Student: The binder covers a target surface made of a short helical stretch near the amino terminus and neighbouring strands and loops. The target is a bacterial peptidase S24/S26A/S26B/S26C domain-containing protein.

Target sequence: MNKFERLKSELAQNGTGKMKAFGSSMLPILKSGSTLTFVRAEGYQIGDIVFCKVKGRYIDAHKVIKMDAHKGYLIANNHGHENGWTRIVYGKVVLGEYQHQVIYRSEVTGAK

Starting minibinder, 73 residues: NEIQAYVEHIAEDAGVSRADVEEYMRRRYRRSPGFGSLESYLQYVIDNDANRFTEEASDPLAEKRARREAAAQ

Predicted starting complex, target first:
């Protein structure tokens, strides 16, 4: 079972999970090699950074840039490259840590 | 460095040695025209294809782990 399958299971069972993510697609928001904390939610909003599946491939942490009642969520990296529409979203990033330092926090925890 | 961190991450995820991951990465590099070195190939993978590479590595490395475990029985 790979790390994506493990995180999917953790989110389904516990509502939260952690996974280390690599890549430059979310710079400067998330650094490659960061440990990301995810939470499962009942719905997601534009601006959320989500763990999802698009066209049969896992996406560890990309942005929701549009929503549609039929198509679900349009997923893109931080540089404008669109992965596509999906209805399959497993959770959103609430914390990112790099070299034991917090580098990202979701505003959801600080609102209302 | 980032390449070393990624190799270690794949090894931990798949439950195999660093050497097993490096061998797998060398095999993938040999099948990947257009790169002048293993290092340049791996940096490209990390920057652009890390999720796909990790997902594709899962079954081959799990098979390698299973063979090692069976041999140790």
């Amino acid at each position: 079972m790979n790390k994506f399958e493990r995180l999917k299971s953790e989110l389904a069972q516990n509502g939260t999970g952690k996974m280390k993510a690599f890549g430059s697609s979310m710079l400067p928001i998330l650094k490659s090699g960061s440990t990301l904390t995810f939470v499962r939610a009942e719905g997601y909003q534009i601006g959320d950074i989500v763990f999802c599946k698009v066209k049969g491939r896992y996406i560890d942490a990309h942005k929701v840039i549009k929503m549609d009642a039929h198509k679900g969520y349009l997923i893109a990296n931080n540089h404008g490259h669109e992965n596509g529409w999906t209805r399959i979203v497993y959770g959103k990033v609430v914390l990112g840590e790099y070299q034991h330092q917090v580098i990202y926090r979701s505003e959801v925890t600080g609102a209302k | 460095n980032e390449i070393q961190a990624y190799v270690e991450h794949i090894a931990e995820d798949a439950g195999v040695s660093r050497a097993d991951v490096e061998e797998y990465m060398r095999r993938r590099y040999r099948r990947s025209p257009g790169f002048g070195s293993l290092e340049s190939y791996l940096q490209y993978v990390i920057d652009n294809d890390a999720n796909r590479f990790t997902e594709e590595a899962s079954d081959p490395l799990a098979e390698k782990r299973a063979r090692r475990e069976a041999a140790a029985q």

How are candidates judged?

Tutor: Each is compared with the best design so far. All structures and outcomes here are computed, not measured.

Student: What happens with aspartate in place of His9, in the binder's first helix?

Tutor: Predicted affinity increases, and the mutation is kept. Histidine hydrogen-bonds to target Lys3 and rests against Lys3, Lys20 and Phe22. Aspartate gives up Lys20 but still touches Phe22 and forms a salt bridge with Lys3. Pairing opposite charges probably explains the gain.

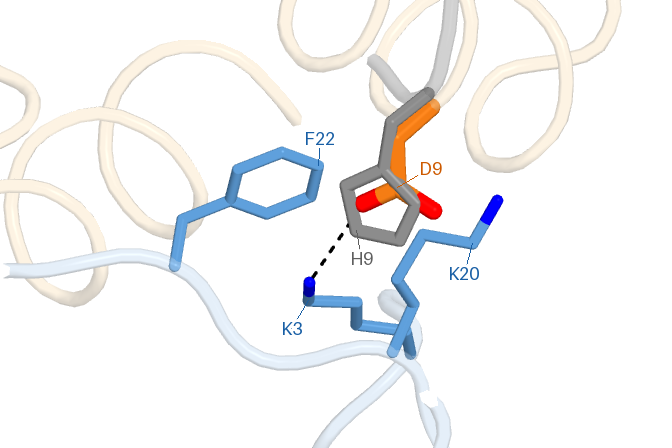
Aspartate (orange) in place of His9 (gray), with target Lys3, Lys20 and Phe22 (blue). Each close-up shows one of several predicted models, with close polar atoms joined by dashes; a bond that most other predictions lack is treated as absent in the text.

Student: What about leucine in place of Tyr6, with tyrosine in place of both Asp47 and Ser58?

Tutor: Together they are predicted to impair binding and are dropped. Leu6 preserves the contact with target Phe22. Tyr47, in helix three, hydrogen-bonds to target Ser24, and Tyr58, in helix four, to target Met1, where the old residues only graze the surface. These added contacts don't explain the decline, and no mutation can be singled out.

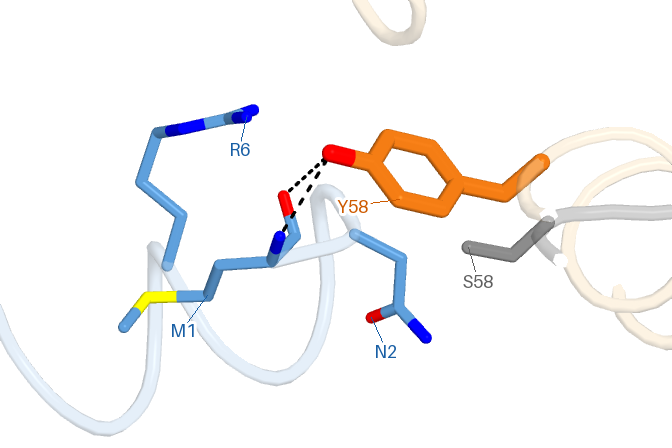
Tyrosine in place of Ser58, with target Met1, Asn2 and Arg6.

Student: And histidine in place of Asn51, in helix four?

Tutor: The modelled interaction gets much weaker. Both residues lie against target Phe4, but histidine loses the hydrogen bond to target Asp60. Its ring probably cannot position a donor as asparagine's amide does.

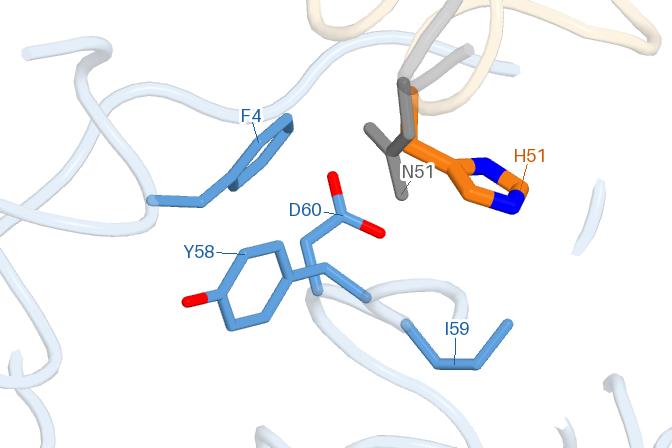
Histidine in place of Asn51, with target Phe4, Tyr58, Ile59 and Asp60.

Student: Further along that helix, what does histidine in place of Ala62 do?

Tutor: It is predicted to be neutral, so alanine stays. Histidine reaches target Met1, whereas alanine has no lasting contact, but touching a potentially mobile chain end may be worth little.

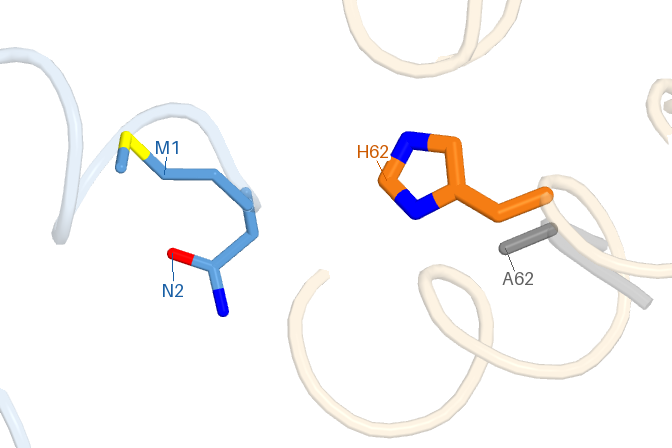
Histidine in place of Ala62, with target Met1 and Asn2.

Student: How does tyrosine in place of Glu55 fare?

Tutor: It scores below the best design so far. Tyrosine retains the contact with target Phe4 and adds a hydrogen bond to the target's Tyr58 backbone. However, the hydrogen bonds from binder Asn51 to target Asp60 and from binder Asp13's backbone to target Arg6 disappear. The bulky ring may nudge the binder out of alignment.

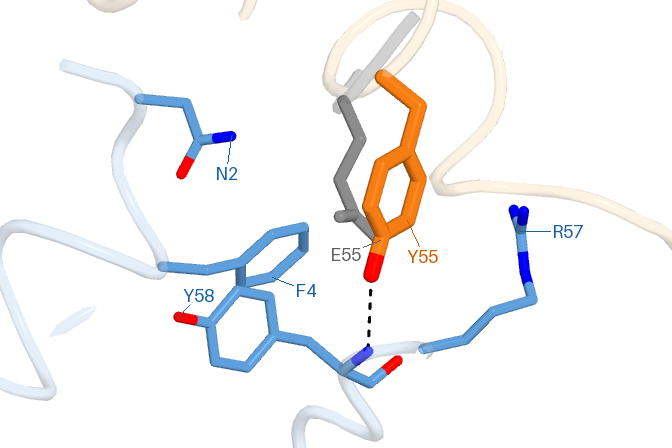
Tyrosine in place of Glu55, with target Asn2, Phe4, Arg57 and Tyr58.

Student: And leucine in place of Asn51?

Tutor: It is predicted to be strongly deleterious, and the binder can no longer be placed reliably. Leucine is close to asparagine in size, but its side chain cannot hydrogen-bond to target Asp60. As with histidine, losing the amide is the likely cause.

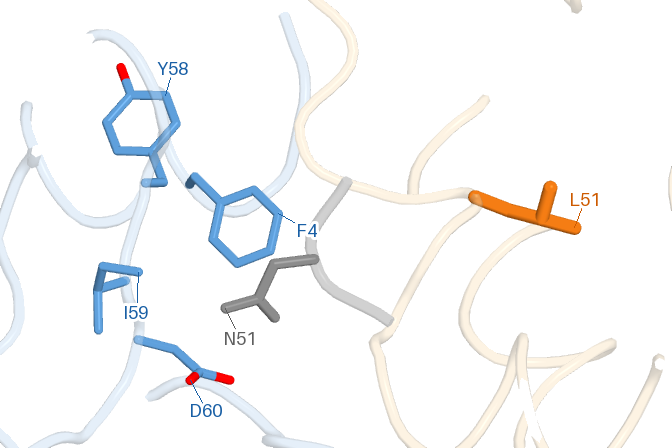
Leucine in place of Asn51, overlaid on the earlier pose, with target Phe4, Tyr58, Ile59 and Asp60.

Student: What about tyrosine in place of Asp9?

Tutor: Predicted affinity decreases sharply, leaving no trustworthy bound arrangement. A large, neutral ring cannot reproduce the salt bridge to target Lys3, which again suggests that this position favors a small acidic residue.

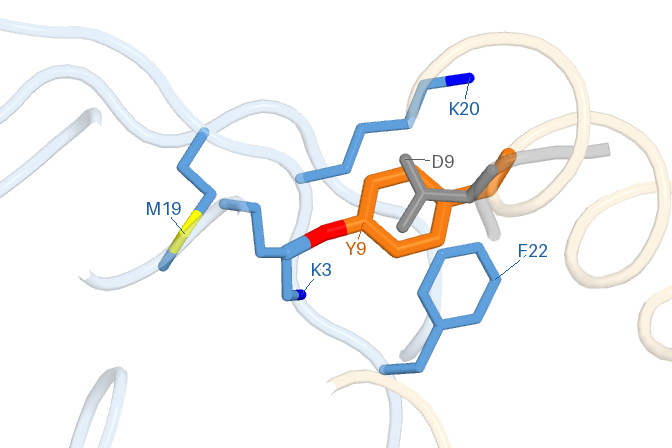
Tyrosine in place of Asp9, with target Lys3, Met19, Lys20 and Phe22.

Student: What does serine in place of Asp47 do?

Tutor: The candidate scores about level and is not kept. Aspartate only brushes target Gly23 and Ser24, while serine hydrogen-bonds to Ser24 through its backbone. Such bonds need no particular side chain, and here they bring no evident gain.

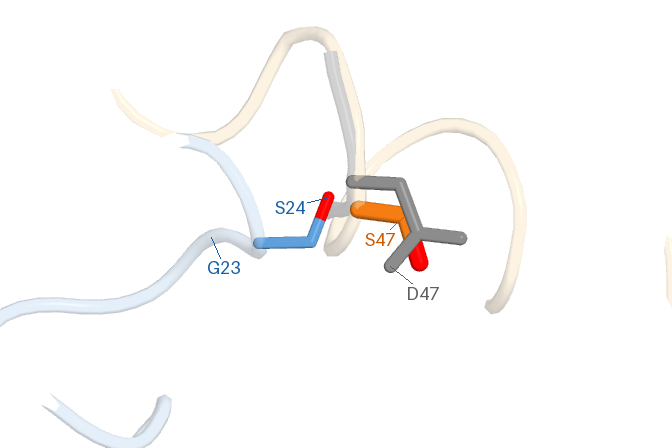
Serine in place of Asp47, with target Gly23 and Ser24.

Student: And asparagine in place of Asp47?

Tutor: This too is predicted to be neutral, so aspartate remains. A backbone hydrogen bond to target Ser24 replaces the glancing contact. Like serine, asparagine suggests that the negative charge here is dispensable.

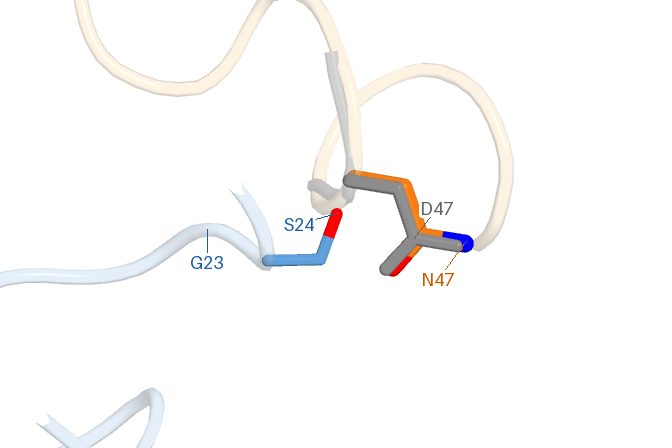
Asparagine in place of Asp47, with target Gly23 and Ser24.

Student: What about leucine in place of Glu2, aspartate in place of Ala5 and isoleucine in place of Glu55?

Tutor: The combination is predicted to improve binding, and all three carry forward. Leu2 trades a hydrogen bond to target Ser32 for packing against Ser32 and Phe22. Asp5 still touches target Phe22, and Ile55 target Phe4. Binder Ile46 now meets Phe22 as well, and the backbones of binder Ile46 and Asp47 hydrogen-bond to those of target Gly23 and Ser24, respectively. Nonpolar side chains plausibly suit the aromatic rings better than glutamate, though no mutation's share is isolated.

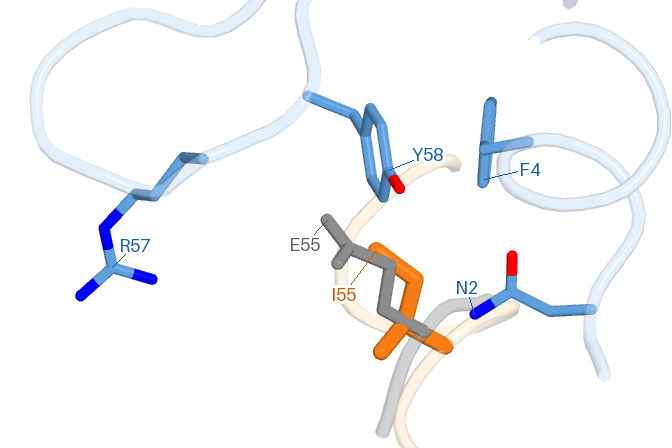
Isoleucine in place of Glu55, with target Asn2, Phe4, Arg57 and Tyr58.

Student: How about alanine in place of Ile46, histidine in place of Asp47 and tryptophan in place of Ser58?

Tutor: This candidate scores far below the best design so far, and its position on the target is uncertain. Alanine may cover target Phe22 poorly, or the larger residues may crowd the target's Ser24 loop and amino terminus. These effects cannot be separated.

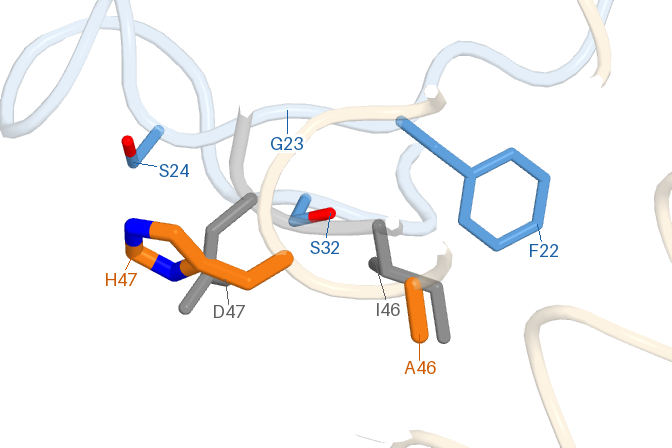
Histidine in place of Asp47 and alanine in place of Ile46, overlaid on the earlier pose, with target Phe22, Gly23, Ser24 and Ser32.

Student: And leucine in place of Tyr6, tyrosine in place of Ile46 and serine in place of Asp47?

Tutor: The modelled interaction gets far weaker, with no dependable placement. Binder Tyr6 and Ile46 both lean on target Phe22, so reshaping them may spoil that fit. Serine alone is neutral in an earlier design, which casts suspicion on the other two without proving either responsible.

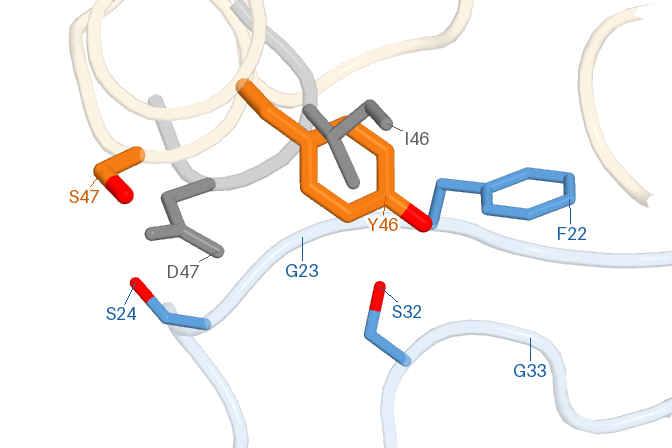
Tyrosine in place of Ile46 and serine in place of Asp47, overlaid on the earlier pose, with target Phe22, Gly23, Ser24 and Ser32.

Student: What happens with leucine in place of Asp47?

Tutor: It is predicted to impair binding. Leucine touches target Ser24, but the backbone hydrogen bonds to that residue vanish. Small polar side chains, such as aspartate, serine and asparagine, seem to let the backbone approach more suitably.

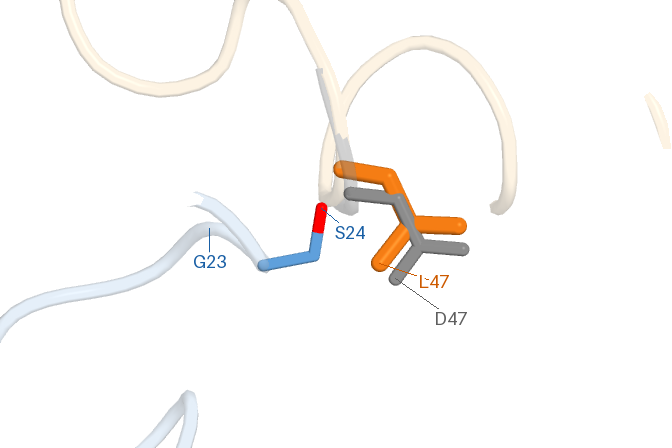
Leucine in place of Asp47, with target Gly23 and Ser24.

Student: And alanine in place of Pro60, in helix four?

Tutor: That is predicted to be beneficial, and it is kept. Neither residue has a persistent target contact, so the effect appears indirect. Proline lacks the backbone hydrogen needed for helical bonding, and alanine may steady the helix carrying binder Asn51, Thr54 and Ile55.

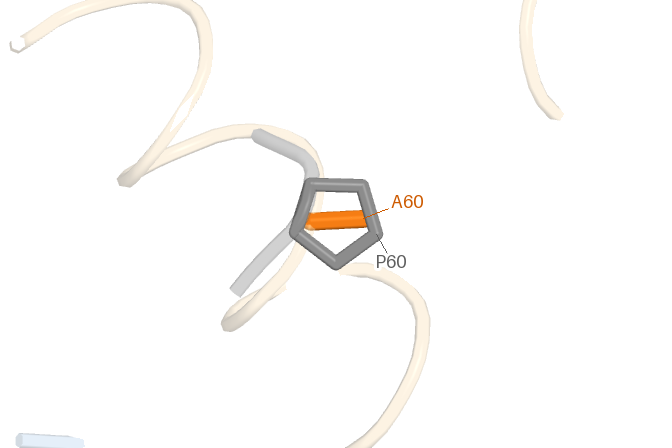
Alanine in place of Pro60, with no target residue near enough to show.

Student: What about valine in place of Ile10, proline in place of Gly36 and alanine in place of Glu69?

Tutor: Predicted affinity decreases, so they are discarded. These positions, in helix one, a loop and helix four, have no stable target contact before or after. The interface offers no explanation, though the binder's own fold might suffer.

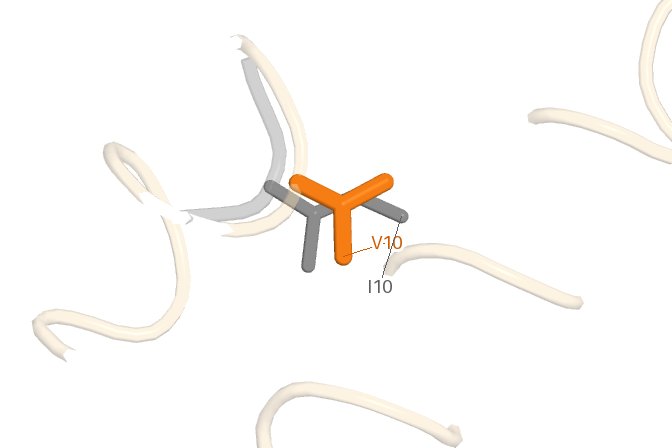
Valine in place of Ile10, with no target residue near enough to show.

Student: And histidine in place of Asn48, in helix three?

Tutor: Predicted affinity is essentially unchanged, and asparagine stays. It has no consistent target contact, and histidine merely skims target Ser24, probably too lightly to matter.

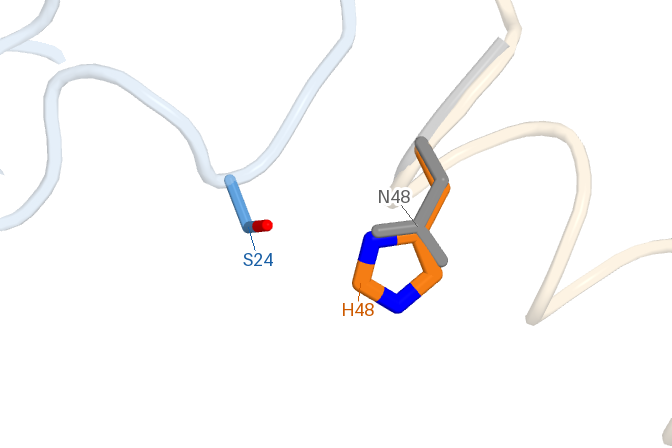
Histidine in place of Asn48, with target Ser24.

Student: Which design is best overall?

Tutor: The one carrying Leu2, Asp5, Asp9, Ile55 and Ala60. It scores far above the start, and its interface is confidently predicted.

Final sequence: NLIQDYVEDIAEDAGVSRADVEEYMRRRYRRSPGFGSLESYLQYVIDNDANRFTIEASDALAEKRARREAAAQ

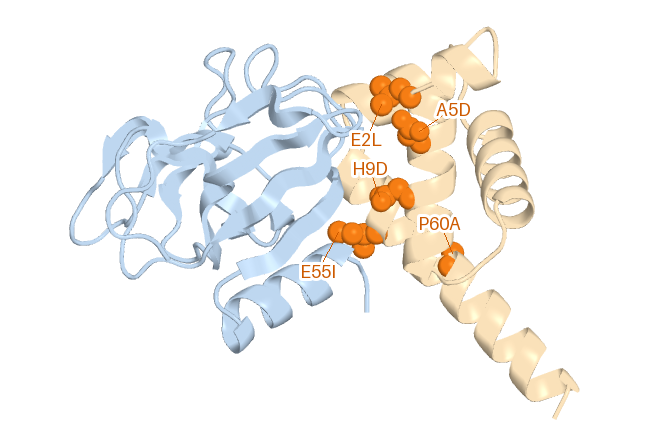
The final complex, with the target pale blue, the binder pale orange and side chains that differ from the start as orange spheres.

Student: So what does this target want from a binder?

Tutor: The predictions favor acidic residues at binder positions 9 and 13, forming salt bridges with target Lys3 and Arg6, and asparagine at 51, hydrogen-bonding to target Asp60 and the Tyr58 backbone. They also favor covering the target's aromatic rings: Phe22 with binder Leu2, Asp5, Tyr6, Ile46 and Ala50, and Phe4 with binder Asn51, Thr54 and Ile55. A small polar residue at binder position 47 suits backbone pairing with the target's Gly23–Ser24 loop, and alanine is preferred to proline at 60.

They argue against tyrosine at binder positions 9 or 55, histidine or leucine at 51, and leucine at 47. Replacing binder Ile46 also looks risky, although that evidence comes only from combined mutations.